# Minibinder designs against a DUF2490 domain-containing protein

The target was a DUF2490 domain-containing protein from Alphaproteobacteria.

Target sequence: MIFARSLRRARALGLALLTLAAAPAAAQTSHDEQMWTNLTVQASLAGPLIFFAEVQPRIGDRADGLEQLLLRPAIGWQLSPRLAVYQGYGYVLSPAERGRDLREHRSFQQVSWIAGKPFGGELSSRTRLEQRWRNDGDDMGWRLREMVRLEVPVRAPGKIAALGYAEAFVALDDTDWGARKGFDQLRSFVGAEIGMGGKSTMELGYLNQYIDQAGGRSRMNHVLSLSIFVRP

Starting binder sequence: SEEALYALLDAEDPTLTLLEEMLERYRRKVEARGEEGGLRGAVYRFQAAVIEFARDVYRRVRAAADRGEDEVDFDAPLWRKFFRRLS

Structure prediction before any mutation:
Amino acid sequence: MIFARSLRRARALGLALLTLAAAPAAAQTSHDEQMWTNLTVQASLAGPLIFFAEVQPRIGDRADGLEQLLLRPAIGWQLSPRLAVYQGYGYVLSPAERGRDLREHRSFQQVSWIAGKPFGGELSSRTRLEQRWRNDGDDMGWRLREMVRLEVPVRAPGKIAALGYAEAFVALDDTDWGARKGFDQLRSFVGAEIGMGGKSTMELGYLNQYIDQAGGRSRMNHVLSLSIFVRP
Amino acid sequence: SEEALYALLDAEDPTLTLLEEMLERYRRKVEARGEEGGLRGAVYRFQAAVIEFARDVYRRVRAAADRGEDEVDFDAPLWRKFFRRLS
Repeated sequence: MIFARSLRRARALGLALLTLAAAPAAAQTSHDEQMWTNLTVQASLAGPLIFFAEVQPRIGDRADGLEQLLLRPAIGWQLSPRLAVYQGYGYVLSPAERGRDLREHRSFQQVSWIAGKPFGGELSSRTRLEQRWRNDGDDMGWRLREMVRLEVPVRAPGKIAALGYAEAFVALDDTDWGARKGFDQLRSFVGAEIGMGGKSTMELGYLNQYIDQAGGRSRMNHVLSLSIFVRP
Repeated sequence: SEEALYALLDAEDPTLTLLEEMLERYRRKVEARGEEGGLRGAVYRFQAAVIEFARDVYRRVRAAADRGEDEVDFDAPLWRKFFRRLS
């Protein structure tokens, strides 16, 4: 009995090792340095009716130009002090050096939830389901993304918190414009949140964006991220 | 993680110097491109405004730290300067 289980485990390990040996050549990871800036306005329109609108250009060091411009308005409902839901739209322009610029339209549903207040701070989640259309194809793509965020107040002048988050993206289907079902990207952020008076904040830090690409390739962007949140 | 954050703040000069250098590098990059017309030019000017706001915020925090103060005032002139740059 014990020897038979050990032998099956050895065979399973052997098959796993053979599978790894037969795997495609190690993915080639390309690297870029970018800067992302963001201006977002968030406010209550009437009682629990809320909105946000975001403008986020991204520039790359290697491309020496504009990588993307994102515009993202949303309307939502504050269901409780710790729970909000949104319906929003996104427009993503990705300029091309040659050929046609890529333009993507998104519809999304979002749930924002404060899970707790550890270390005198805040632990939160953002779940977003996206419907995506791009001008170089006909298919609508579905993508799920989940962010977990932690902020912890620190002893420094002003209202400063250490800030970290991770966000995973999973494509739910293939599209004729290049979305591939499965893991899409992972974003990991470390930095600071600075209170700017009232509810307004600024965030700055390092964001690592890891993107799965076709043909066993991947891309890793090293981002200096600056965000301003105006919350009247 | 709180201990790591205090250690980062205690070793601030190398890390903050790197941040300042990166902000200045990107400021020069976007300023050089801000002369472009159309949407690209507007985007680069937007980027520059955000970078300058971040630098103004940093200077106020640093000045408060140098004086041993606990609070930092981010007053209306700071915000007006930012929005003027966006105009």

All structures and binding effects described here were predicted by computation, and none was measured.

## The helices and the target's strands

The first design replaced binder Met22, which grazed target Leu224 from helix 1, with Arg. Relative to the running best, the starting binder, it was predicted to bind about the same and was set aside. Arg22 formed a salt bridge with target Glu33, a gain perhaps offset by the cost of drawing both charges out of water.

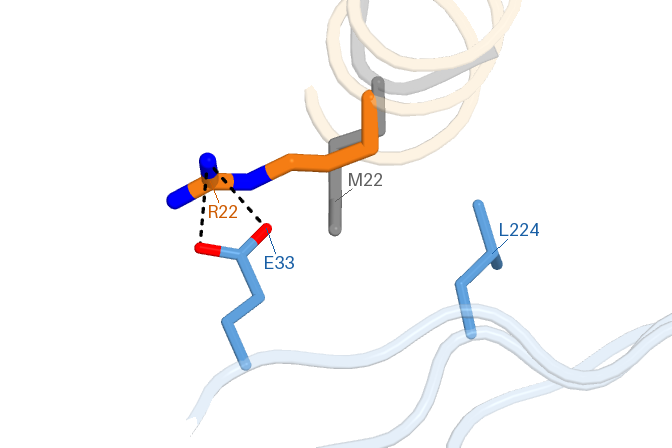
Met22 to Arg beside target Glu33 and Leu224, with the old side chain gray, the new one orange and target residues blue. The close-ups each come from a single predicted structure, whose polar contacts are dashed; the text goes by what most predictions agree on, which may be fewer bonds.

The next design changed binder Ala64, which lay against target Pro157, to Glu, and Leu86, which brushed target Leu39, to Pro. The pair was predicted to impair binding severely and was dropped. The binder shifted: Glu64 only skimmed target Lys159, while Pro86 met target Gln42, Phe52 and Phe229. Helix 2 lost its packing against target Leu69, so the new contacts may have come at the expense of the original fit. Neither replacement could be blamed alone.

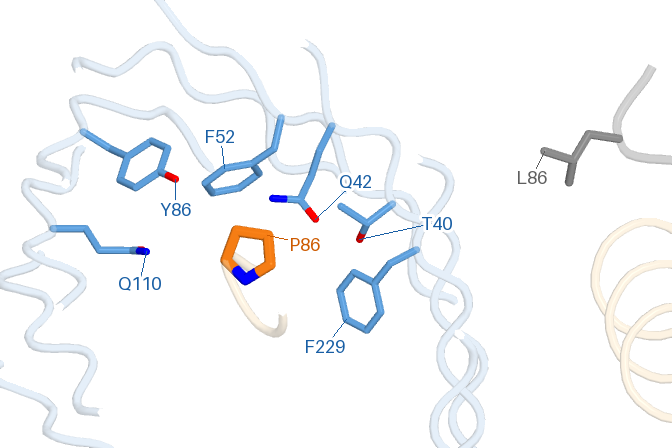
Leu86 to Pro near target Gln42, Phe52, Gln110 and Phe229, with the old binder laid onto the new pose.

Binder Leu9, which had no stable contact with the target, was changed to Tyr. The design was computed to be on par with the running best and was not kept. Tyr9 found no lasting partner either, which presumably explained the tie.

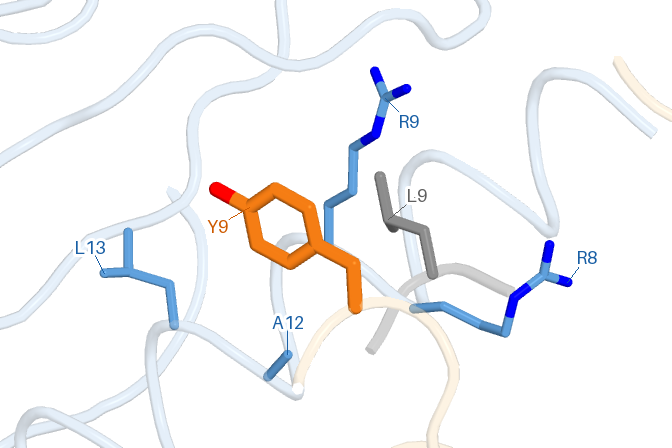
Leu9 to Tyr near target Arg8, Arg9, Ala12 and Leu13, with the old binder laid onto the new pose.

Two helix 2 replacements came together, Arg40 to Phe and Phe46 to Tyr. Binder Arg40 had lightly touched target Gly65, Leu66 and Pro95, and Phe46 had packed against target Leu39, Val55 and Pro57. Following these changes, the complex showed much weaker predicted binding, and both were discarded. Phe40 rested on target Leu66 and Pro95, and Tyr46 added hydrogen bonds to the backbone of target Leu39 and Val55. Burying a hydroxyl in a nonpolar patch may have been costly, but its effect was not separated from that of Phe40.

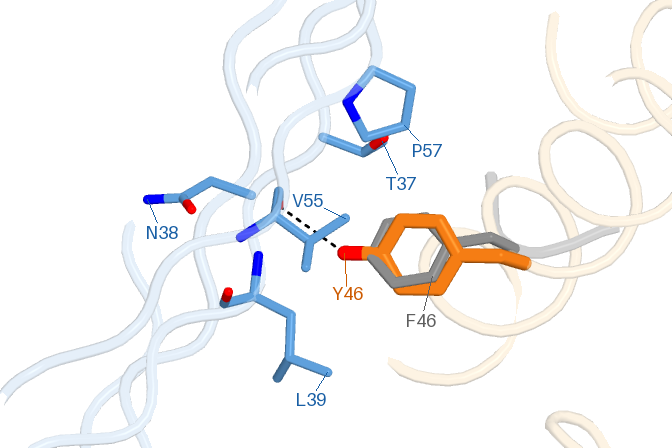
Phe46 to Tyr among target Thr37, Asn38, Leu39, Val55 and Pro57.

## Around the target's Gly60 to Leu66 loop and the binder's own loop

Binder Lys29, salt-bridged to target Asp61, was replaced with Arg. With this change, the binder ranked above the running best in predicted binding and took its place. Arg29 kept the bridge and added a hydrogen bond to the backbone of target Gly60. The pose shifted, and binder Arg40 engaged target Ala63 and Asp64. Arginine's broad guanidinium group can serve several acceptors at once, which probably suited this acidic loop.

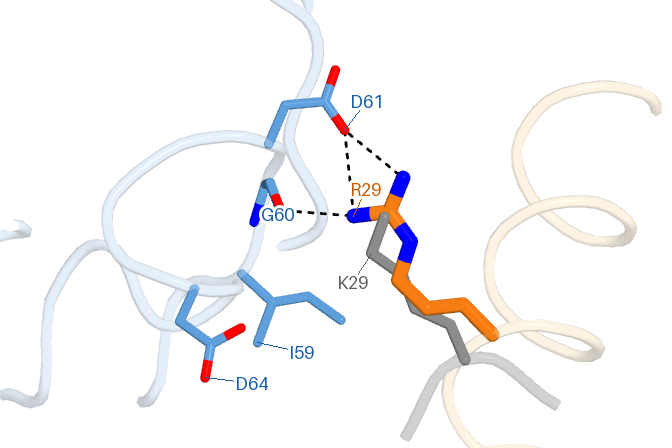
Lys29 to Arg beside target Ile59, Gly60, Asp61 and Asp64.

The next design changed binder Glu69 to Gln in the loop and Leu78 to Tyr in helix 3. The old residues only grazed target Pro157 and Met196, respectively. Relative to the running best, the design was expected to bind far worse and was dropped. The new side chains made the same faint contacts, which did not explain the result. Elsewhere, binder Arg29 and Arg40 lost their hydrogen bonds to the target backbone, a possible indirect cause.

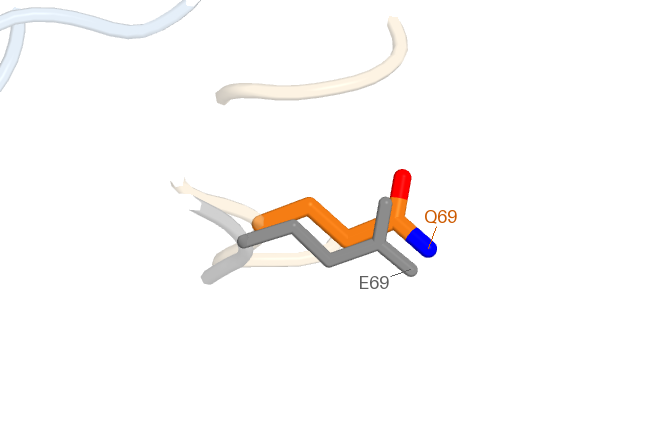
Glu69 to Gln, with no target residue close enough to be drawn.

Binder Tyr44, which packed against target Ile59 and hydrogen-bonded to the backbone of target Asp64, was changed to Pro. The replacement was predicted to improve binding and was carried forward with Arg29. Pro44 had no stable target contact, but the binder settled differently, bringing its Ala4, Leu8 and Thr15 onto target Val154, Ala192 and Leu204. Removing the bulky ring, or constraining helix 2 with proline, may have let helix 1 lie along the strands.

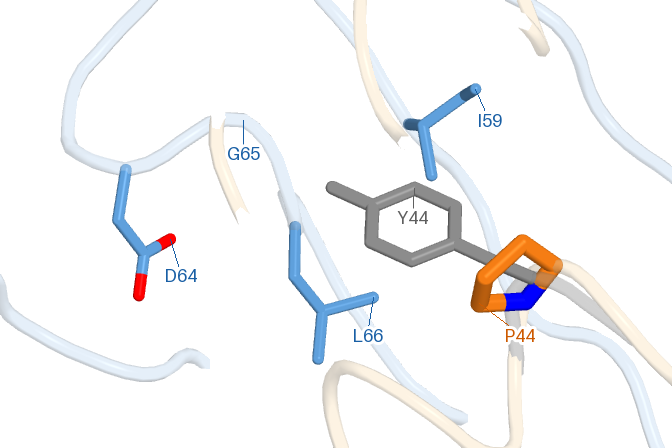
Tyr44 to Pro beside target Ile59, Asp64, Gly65 and Leu66.

## Along helices 1 and 2

Binder Leu5, resting on target Ala156 and Pro157, was replaced with Glu. The resulting binder was predicted to be looser than the running best and was not kept. Glu5 made no steady contact, and the packing of binder Ala4, Leu8 and Thr15 disappeared. A carboxylate probably preferred water to this nonpolar patch, releasing the start of helix 1.

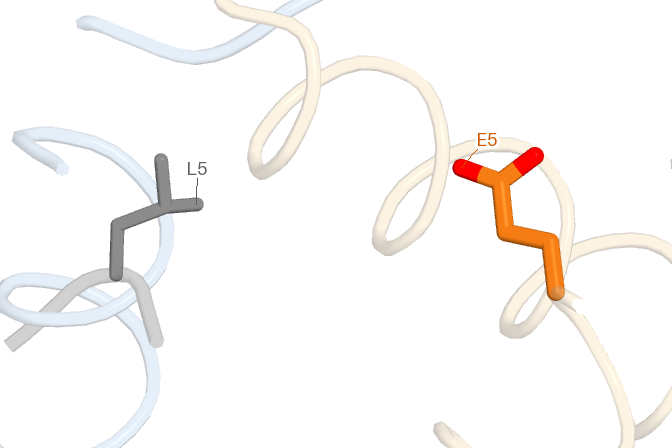
Leu5 to Glu, with the old binder laid onto the new pose and no target residue close enough to be drawn.

Binder Gln47, which hydrogen-bonded to target Thr37 and packed against target Met35, Pro57 and Ile59, was changed to Leu. Following the replacement, the complex showed about the same predicted binding, so Gln stayed. Leu47 lay against target Thr37 and Ile59 without the hydrogen bond. Easier burial of a nonpolar side chain may have made up for the loss.

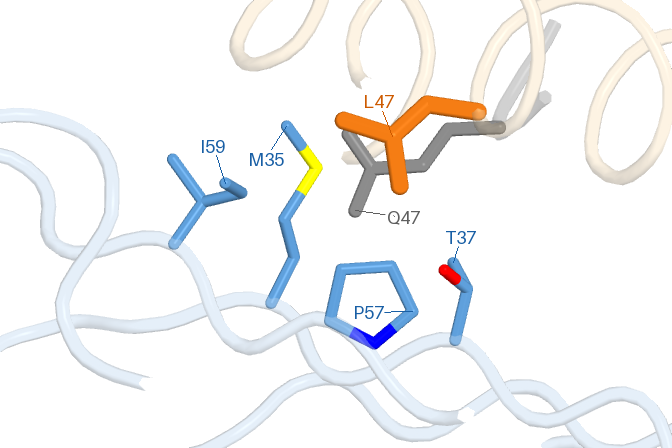
Gln47 to Leu among target Met35, Thr37, Pro57 and Ile59.

Binder Arg33, which lay against target Asp64 and hydrogen-bonded to its backbone, was replaced with His. With His33, the binder ranked far below the running best in computed binding and was discarded. Histidine hardly reached target Asp64, the pose shifted, and binder Ala4, Leu8 and Thr15 again lost their packing. The shorter, mostly neutral side chain was probably a poor tether to the acidic loop.

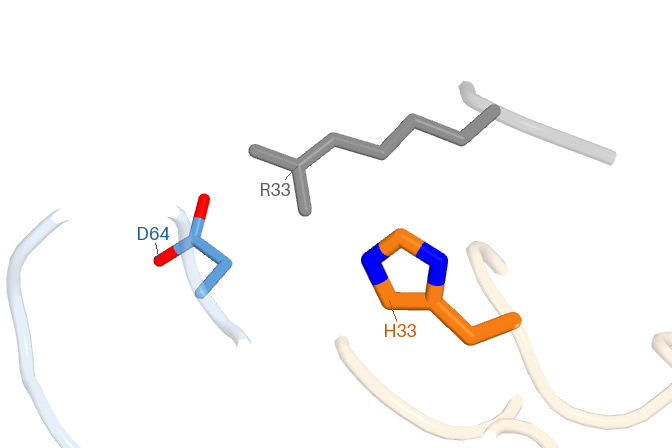
Arg33 to His beside target Asp64, with the old binder laid onto the new pose.

One design combined Val57 to Lys with Asp70 to Tyr. Binder Val57 had nestled against target Ile194, Met196 and Met202, while Asp70 had skimmed target Ala156, Pro157 and Gly158. Relative to the running best, the design was predicted to bind far worse and was dropped. The model could not place the binder reliably, so no new contacts could be read. A charge forced into a hydrophobic cluster was a plausible cause, although Tyr70 may have contributed.

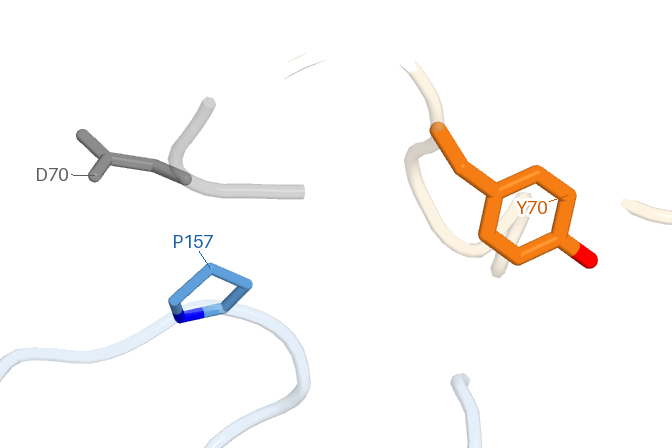
Asp70 to Tyr near target Pro157, with the variant laid onto the earlier design's pose.

Binder Leu39, which leaned on target Leu69, was changed to Ile. This made essentially no difference to modelled binding, and Leu was retained. Ile39 touched target Leu69 only lightly, suggesting that close packing there mattered little.

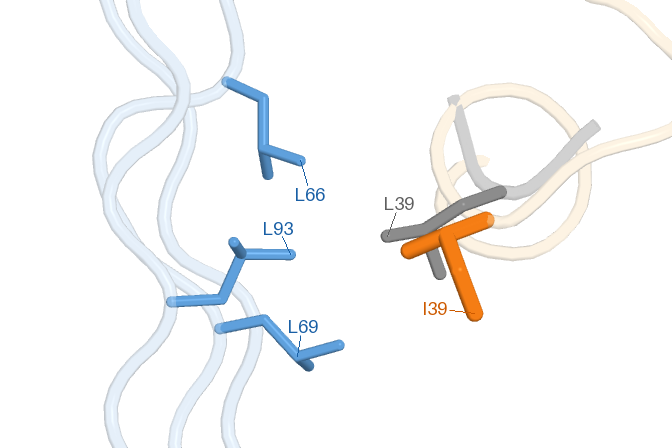
Leu39 to Ile near target Leu66, Leu69 and Leu93.

Binder Tyr58, which covered target Ile194, Met202 and Leu204, was replaced with Val. The design was expected to be much looser than the running best and was set aside. Val58 just brushed target Ile194 and Met202, and the binder moved, losing the contacts of its Ala4, Leu8 and Thr15. Valine was probably too small to span the hydrophobic surface under the ring.

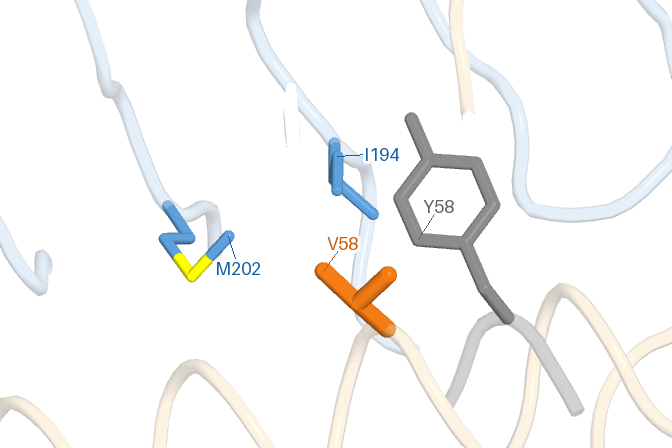
Tyr58 to Val beside target Ile194 and Met202, with the old binder laid onto the new pose.

## Around target Leu224, Ile228 and Met196

Binder Leu18, in contact with target Leu224, was changed to Val. Following this replacement, predicted binding was essentially unchanged, and Leu stayed. Val18 still reached target Leu224, so the smaller nonpolar side chain apparently sufficed.

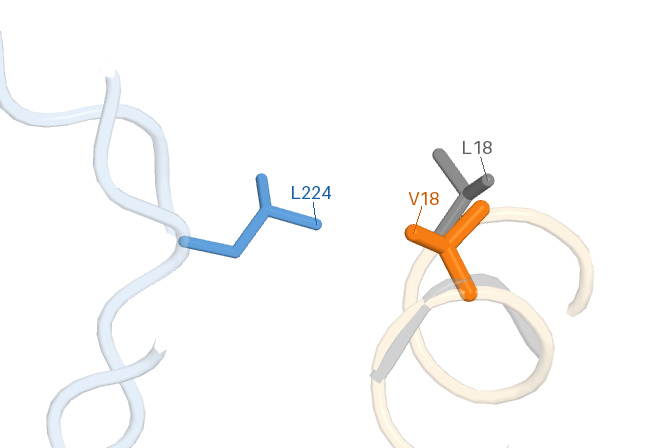
Leu18 to Val beside target Leu224.

Leu19 to Met was paired with Val50 to Leu. Binder Leu19 had packed against target Met35, Leu224 and Leu226, and Val50 against target Leu226 and Ile228. With both replacements, the binder ranked above the running best in predicted binding and succeeded it. Met19 kept target Met35 and Leu224, while Leu50 spanned target Thr37 and Ile228. Binder Glu12, Leu23 and Phe53 also gained packing against target Leu204, Met35 and Met202, respectively. The longer nonpolar side chains may have fitted the strands more closely, though neither was tested alone.

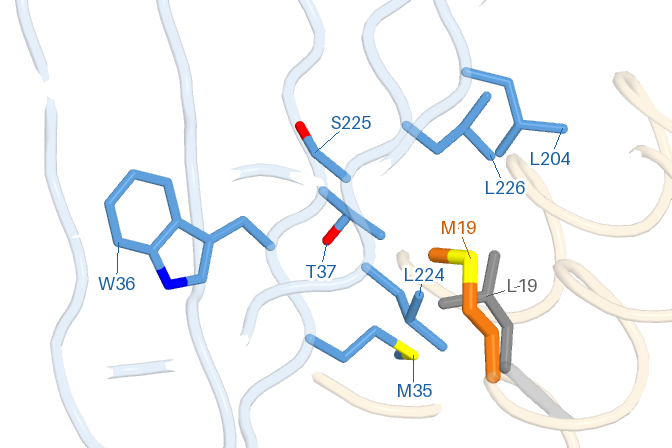
Leu19 to Met near target Met35, Thr37, Leu204, Leu224 and Leu226.

Binder Phe74, a loop residue lying against target Gly158 and Met196, was changed to Ile. Relative to the running best, the design was predicted to bind about the same and was not kept. Ile74 held only target Met196, while binder Glu2 gained a salt bridge with target Arg155 and binder Leu8 and Leu9 left target Ile160. These gains and losses may have cancelled.

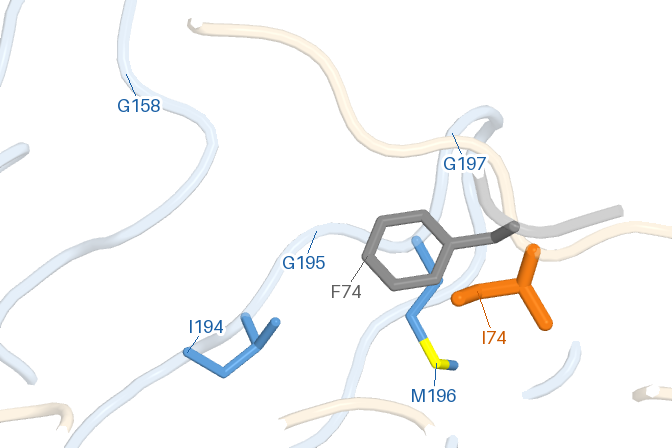
Phe74 to Ile near target Gly158, Ile194, Met196 and Gly197.

## The resulting interface

The best design overall carried Lys29 to Arg, Tyr44 to Pro, Leu19 to Met and Val50 to Leu. It was predicted to bind far better than the start, with a confidently modelled interface.

Final binder sequence: SEEALYALLDAEDPTLTLMEEMLERYRRRVEARGEEGGLRGAVPRFQAALIEFARDVYRRVRAAADRGEDEVDFDAPLWRKFFRRLS

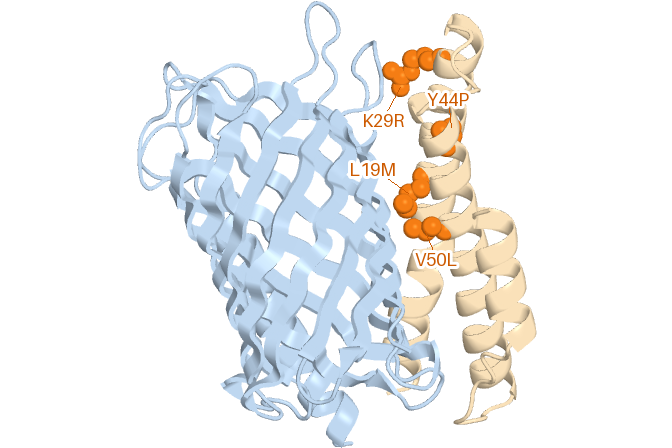
The whole final complex, with the target pale blue, the binder pale orange and the side chains that differ from the start as orange spheres.

The predictions favored broad nonpolar coverage of the target's strands. Binder Phe46, Leu50 and Phe82 covered the patch around target Leu39 and Ile228. Binder Phe53, Val57, Tyr58 and Trp79 covered the region of target Ile194, Met196 and Met202, where position 58 appeared to need a large side chain. Helix 1 extended the interface through hydrophobic Leu5, Leu8 and Met19, reaching from target Val154 and Ile160 to Leu224.

At the acidic loop holding target Asp61 and Asp64, the predictions favored Arg at binder positions 29 and 33. They also preferred Pro to Tyr at 44, apparently for the pose it allowed. Binder positions 9, 18, 22, 39, 47 and 74 tolerated the replacements tried.

The predictions argued against a negative charge at binder position 5, histidine at 33 and a small side chain at 58. Lys57 and Tyr46 were suspect too, but appeared only alongside other changes. An extra salt bridge or hydrogen bond did not by itself ensure better predicted binding.